The target was a bacterial DUF7768 domain-containing protein, and the binder was an 80-residue miniprotein.

Target sequence: MNLKNVIILTPYKGESKENIRYAKLALLDSLLRGEAPFARHLLYTQVLDYNIPKEREVGIEAGISWYQKADLCAVYTDNGFSSDMREGIQRAKENDVEIELRSIDDKLDFNKARNKIDGLV

Starting binder sequence: MRYNIEGKESIFETLKELLKKVSTSEEAKELLEKFEEAIEKFADFEEENGDEEDEEEADRLYEEINQSAVELLKFILDNQ

Here is the predicted structure of the unmutated complex.
């Protein structure tokens, strides 16, 4: 049985530490749900400098291409909506990808999650 | 299937605040009410029936919460 392929939408405005932390928590939340999450802001920024407009455009367009294959677009709402999130939501609509809004319990952390991960597999 | 009603209530408050910045129309009020009512309907169902015995109905009611939330979000984004 294949896991749901989930596009993770969280705010991104530069490489703010809070945005990175929240994106990691959203990715973790999706993994704990038993999904196959994809967080473009955590992945492509490993090799692209989003302060360079063309590199940011490449990363965004690569990430948006995944909407053609995604089962779900999970929008994490706790820290507001950036222009990148609005664009992603529009692309999910254009590709008929189901959208789900989510909020993360502020007590979620990776250390407590390890025991739950052991129970998933 | 994970049910997180507290999370949906948090989303409701977030979208309610965003909606205030965008529109006070009757359509806006109806969309917000629809989302709130979907949350209440799920909560009432769980109180009366327990979520473990009727997964299909629980899933349906929970999905209605998300559908109403997405409809409200689309309205907010279209009116910015």

All structures and binding effects described here came from calculation rather than experiment.

The first step, L77V in the binder's third helix, was predicted to destabilize the complex. Leu77 had rested against Arg86 and Ile89 in a helix of the target, and the variant could not be placed on the target with confidence. Valine is shorter and less suited to a helix, so it may have failed to reach them. The starting design remained the baseline.

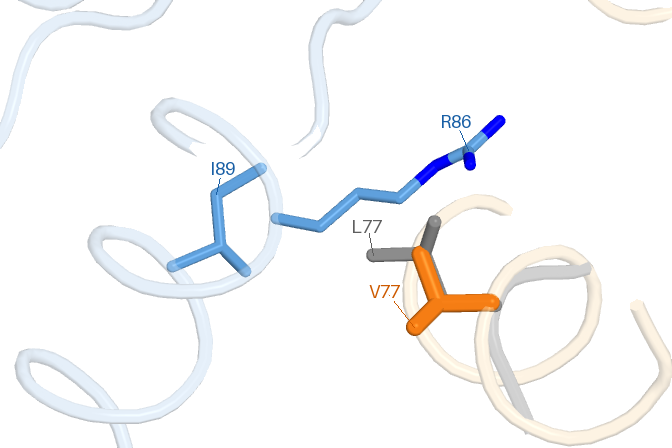
L77V, overlaid on the earlier pose, is shown with target Arg86 and Ile89, the old side chain in gray, the new one in orange and the target's residues in blue. In every panel, a dashed line is a polar contact in that particular model; the discussion ignores those that don't recur across predictions.

V70I, in the same helix, ranked lower than the baseline and was discarded. Val70 had packed against Ile99 on a target strand, whereas isoleucine gave no reliable binding geometry. Since the substitution added only one carbon, the fit there may have been tight.

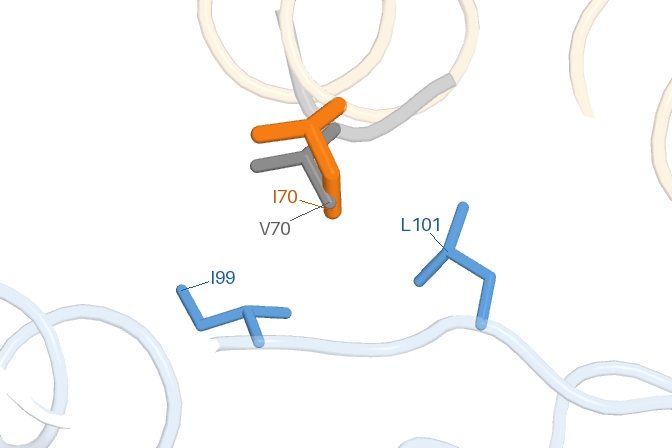
V70I is shown with target Ile99 and Leu101.

In the first helix, K8S came out behind in the prediction and was not kept. Lys8 had donated a hydrogen bond to the backbone of target Leu101, and with serine the binder's position became uncertain. Serine can also form hydrogen bonds, but it was probably too short to span the gap.

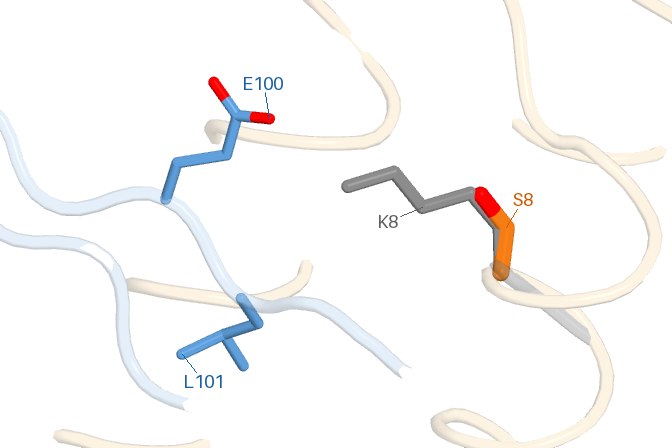
K8S, superimposed on the earlier pose, appears with target Glu100 and Leu101.

The prediction also placed I11A behind the baseline, so isoleucine stayed. Ile11 had lain across target Leu101, Arg102 and Ser103, where a strand runs into a loop. The alanine variant had no dependable docked structure, plausibly because a methyl group covered too little of that surface.

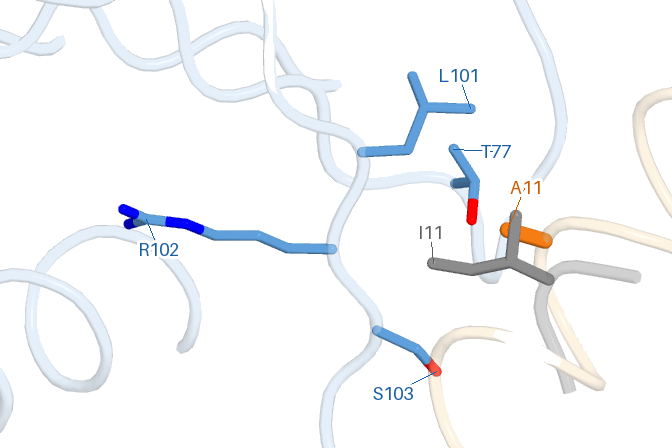
I11A appears with target Thr77, Leu101, Arg102 and Ser103.

V70L was predicted to destabilize the complex and was rejected. The contact between Val70 and target Ile99 again gave way to an uncertain arrangement. Leucine and isoleucine branch differently but are both larger than valine, which suggested that size was the shared difficulty.

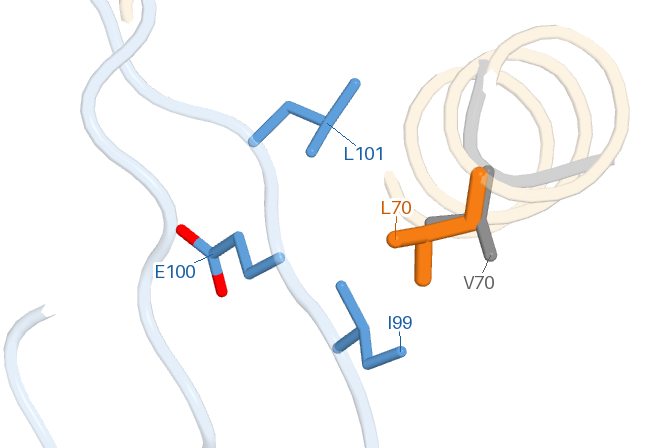
V70L is laid over the earlier pose beside target Ile99, Glu100 and Leu101.

With L18R, in the first helix, the design ranked lower, and the baseline stood. Leu18 had packed against Phe81 in a target loop, but the arginine variant could not be docked convincingly. The aromatic ring probably suited a compact hydrocarbon better than a long, charged side chain that is costly to withdraw from water.

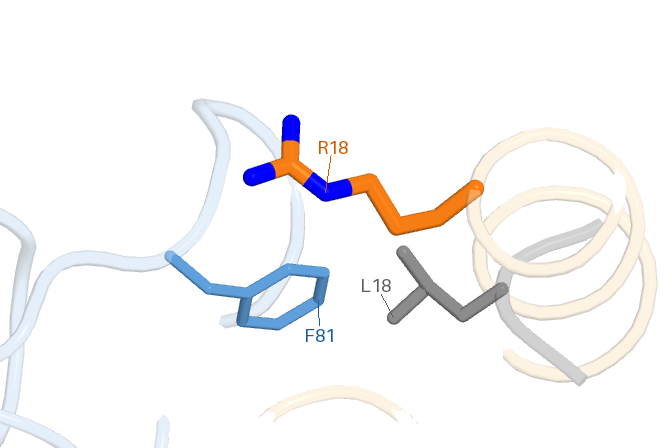
L18R is drawn with target Phe81.

A69I, in the third helix, came out behind in the prediction and was dropped. Ala69 had only grazed target Leu101. Isoleucine might in principle have enlarged that contact, yet no trustworthy complex emerged, perhaps because the branched side chain crowded its neighbors.

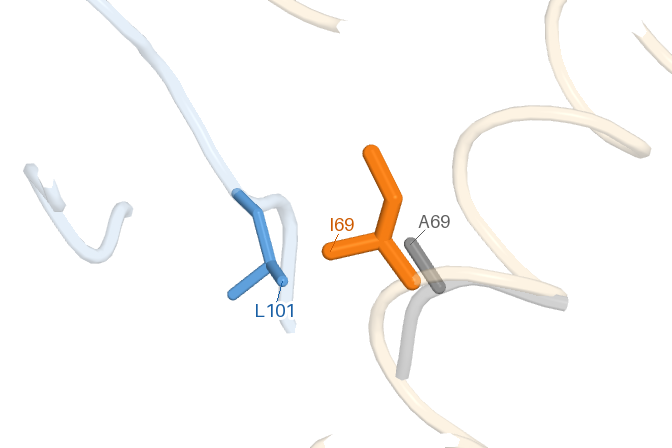
A69I, placed on the earlier pose, is shown with target Leu101.

The substitution L15Q, in the first helix, ranked lower and was set aside. Leu15 had touched both Phe81 and Leu101 of the target, and with glutamine the binding mode was unresolved. An amide among these nonpolar side chains would probably have given up hydrogen bonds to water without finding replacements.

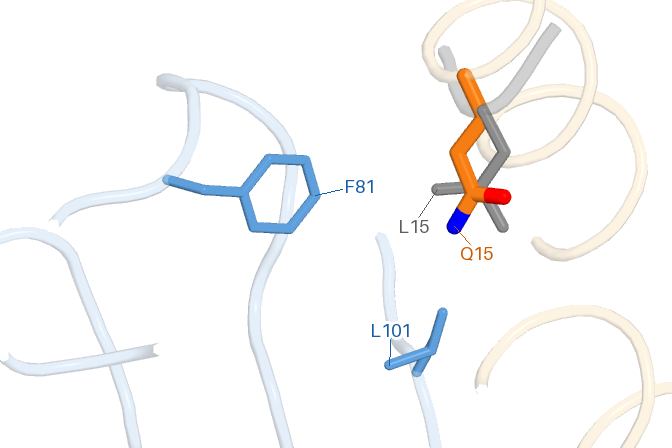
L15Q is shown with target Phe81 and Leu101.

G7L, earlier in that helix, was predicted to destabilize the complex, so glycine was retained. Gly7 had made only glancing contact with target Ser103, and the leucine variant lacked a well-defined position. A nonpolar side chain may have been a poor match for this polar edge of the site.

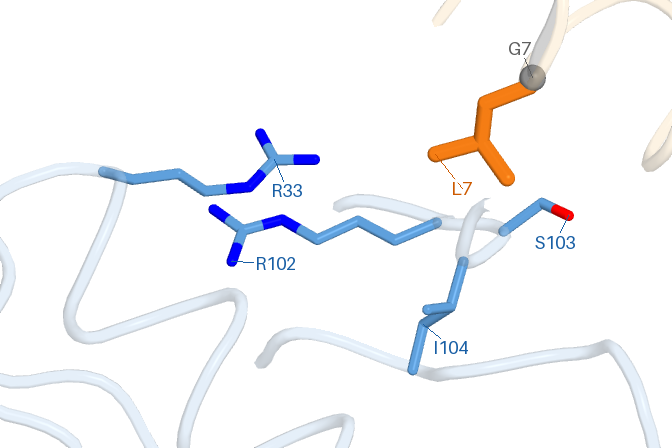
G7L is overlaid on the earlier pose with target Arg33, Arg102, Ser103 and Ile104.

In the third helix, L73Y fell behind the baseline in the prediction and was not adopted. Leu73 had fitted against target Phe81 and Leu101, whereas tyrosine left the arrangement of the two proteins in doubt. Its rigid ring was possibly too bulky for the space that leucine had filled.

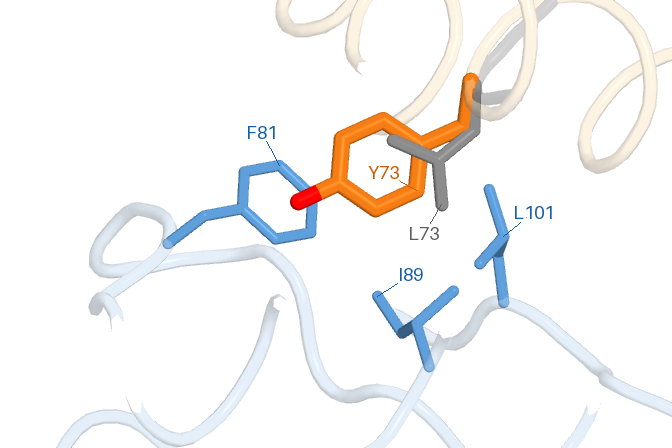
L73Y, set on the earlier pose, appears with target Phe81, Ile89 and Leu101.

L15R ranked lower and was also discarded. In place of leucine's packing against target Phe81 and Leu101, arginine yielded no reliable complex. Together with the glutamine result, this suggested that the position favored a nonpolar side chain over a polar one, whether charged or neutral.

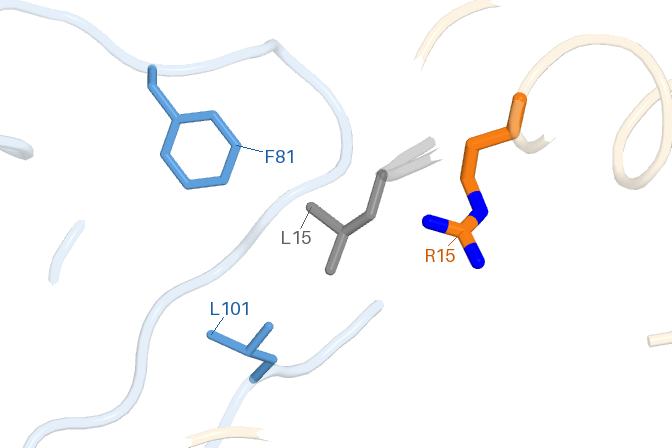
L15R is superimposed on the earlier pose with target Phe81 and Leu101.

For I11T the prediction was a less stable complex, and the baseline was unchanged. Threonine kept the branching of isoleucine, but the packing along target Leu101, Arg102 and Ser103 gave way to an uncertain placement. Both threonine and alanine offer less hydrocarbon surface, which was the likeliest common cause.

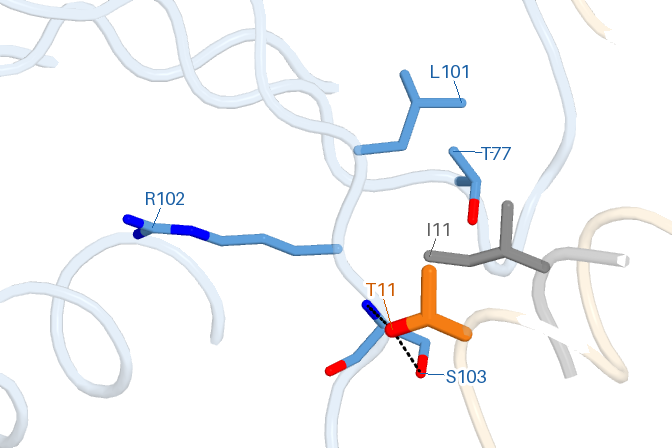
I11T is drawn with target Thr77, Leu101, Arg102 and Ser103.

L73W came out behind in the prediction, leaving leucine in place. Where Leu73 had nestled against target Phe81 and Leu101, tryptophan produced no credible docked structure. As with tyrosine, a large, flat ring probably did not fit, even in nonpolar surroundings.

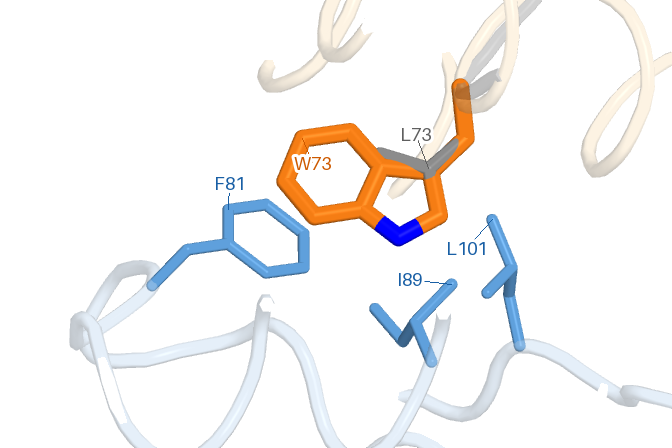
L73W, laid over the earlier pose, is shown with target Phe81, Ile89 and Leu101.

S10R, in the first helix, ranked far higher and became the new baseline. Ser10 had scarcely reached target Asp78 and Ser103. Arg10 packed against Ser103 and hydrogen-bonded to both its backbone and its side chain. Arginine's length and its hydrogen-bond donors apparently turned a marginal contact into an anchor on this loop. The nearby acidic target residues Asp78 and Asp105 may also have favored a positive charge, although no salt bridge was seen.

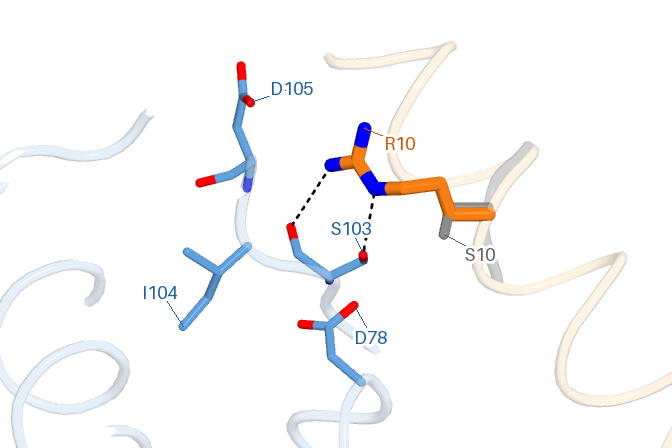
S10R is shown with target Asp78, Ser103, Ile104 and Asp105.

K74F, in the third helix, was predicted to stabilize the complex further and joined S10R in the baseline. Lys74 had packed against target Lys93, bringing two positive side chains together. Phe74 preserved that contact and also reached target Ile99. The gain could have come from the added nonpolar packing, from relief of charge repulsion, or from both.

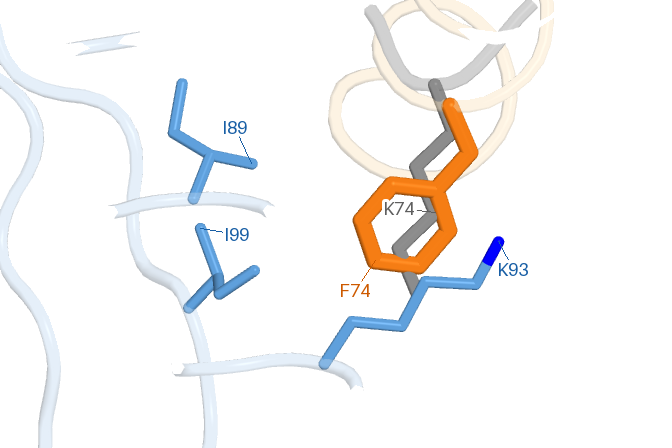
K74F appears with target Ile89, Lys93 and Ile99.

G7Q ranked about level with this baseline and was not carried forward. Whereas glycine had only brushed target Ser103, Gln7 packed against it and hydrogen-bonded to its backbone and to target Arg33. However, binder Lys8 lost its hydrogen bond to the backbone of target Leu101, which may have offset these gains. The position could evidently hold a larger side chain, and a polar one seemed more acceptable than leucine, although the two were tested on different baselines.

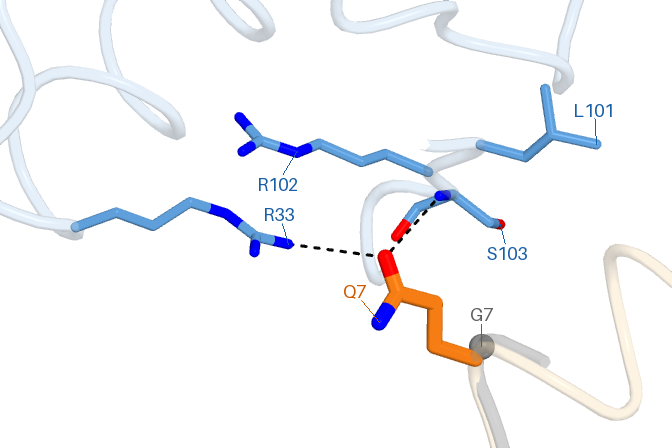
G7Q is drawn with target Arg33, Leu101, Arg102 and Ser103.

D78G, in the third helix, left the predicted stability essentially unchanged, and aspartate was kept. Binder Asp78 had formed a salt bridge with target Lys93, while glycine made no lasting contact with the target. The bridge therefore seemed to contribute little, as is common when water competes for both charges.

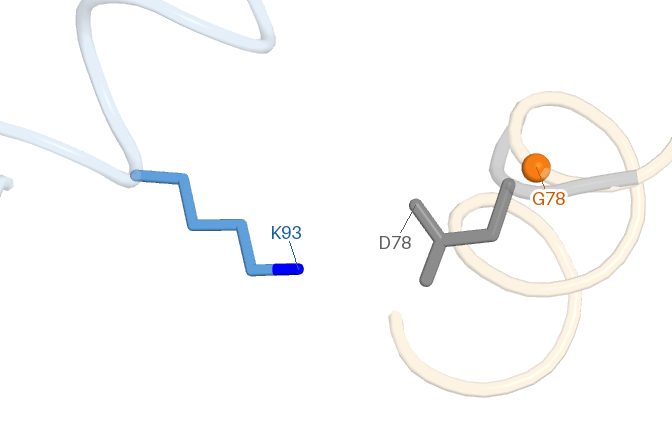
D78G is shown with target Lys93.

The best design overall carried S10R and K74F. It ranked far higher than the starting design, and its interface was predicted with confidence.

Final binder sequence: MRYNIEGKERIFETLKELLKKVSTSEEAKELLEKFEEAIEKFADFEEENGDEEDEEEADRLYEEINQSAVELLFFILDNQ

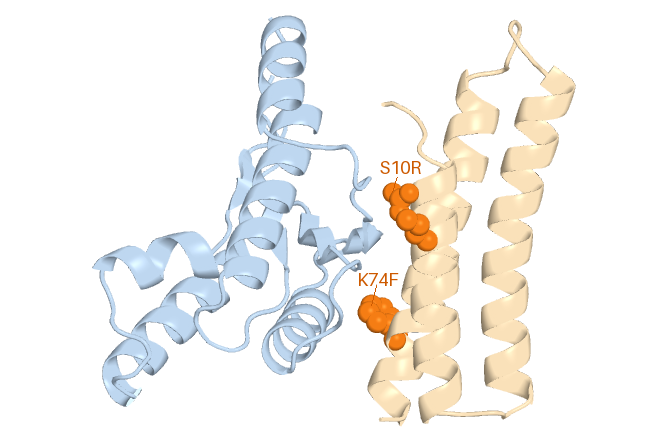
The final complex is shown with the target in pale blue, the binder in pale orange and the side chains that differ from the start as orange spheres.

Taken together, the predictions favored a closely fitted nonpolar core against target Phe81, Ile89, Ile99 and Leu101. On the binder, this meant isoleucine at position 11, leucine at 18, 73 and 77, valine at 70 and a small alanine at 69. Leucine was also preferred at 15, although it was not among the final model's main contacts. Phenylalanine at 74 extended the core across target Lys93 and Ile99.

Around that core, the predictions favored long hydrogen-bond donors, above all binder Arg10 at target Ser103, along with Lys8 at the backbone of target Leu101. Binder Asn66 bonded to the backbone of target Ile99 and Leu101, and binder Gln80 to target Arg86, but neither was varied. Nor was binder Glu63, which remained near the like-charged target Glu98. The salt bridge from binder Asp78 appeared dispensable, and the added hydrogen bonds of Gln7 brought no net predicted gain.

The predictions disfavored smaller side chains at binder positions 8, 11 and 77, larger ones at 69 and 70, aromatic rings at 73, polar or charged replacements at 15, arginine at 18 and leucine at 7. All were tested only on the starting design and gave uncertain structures, so the reasons offered for them remained inferences. What the predictions favored most was keeping the aliphatic core intact while extending side chains toward target Ser103 and Ile99.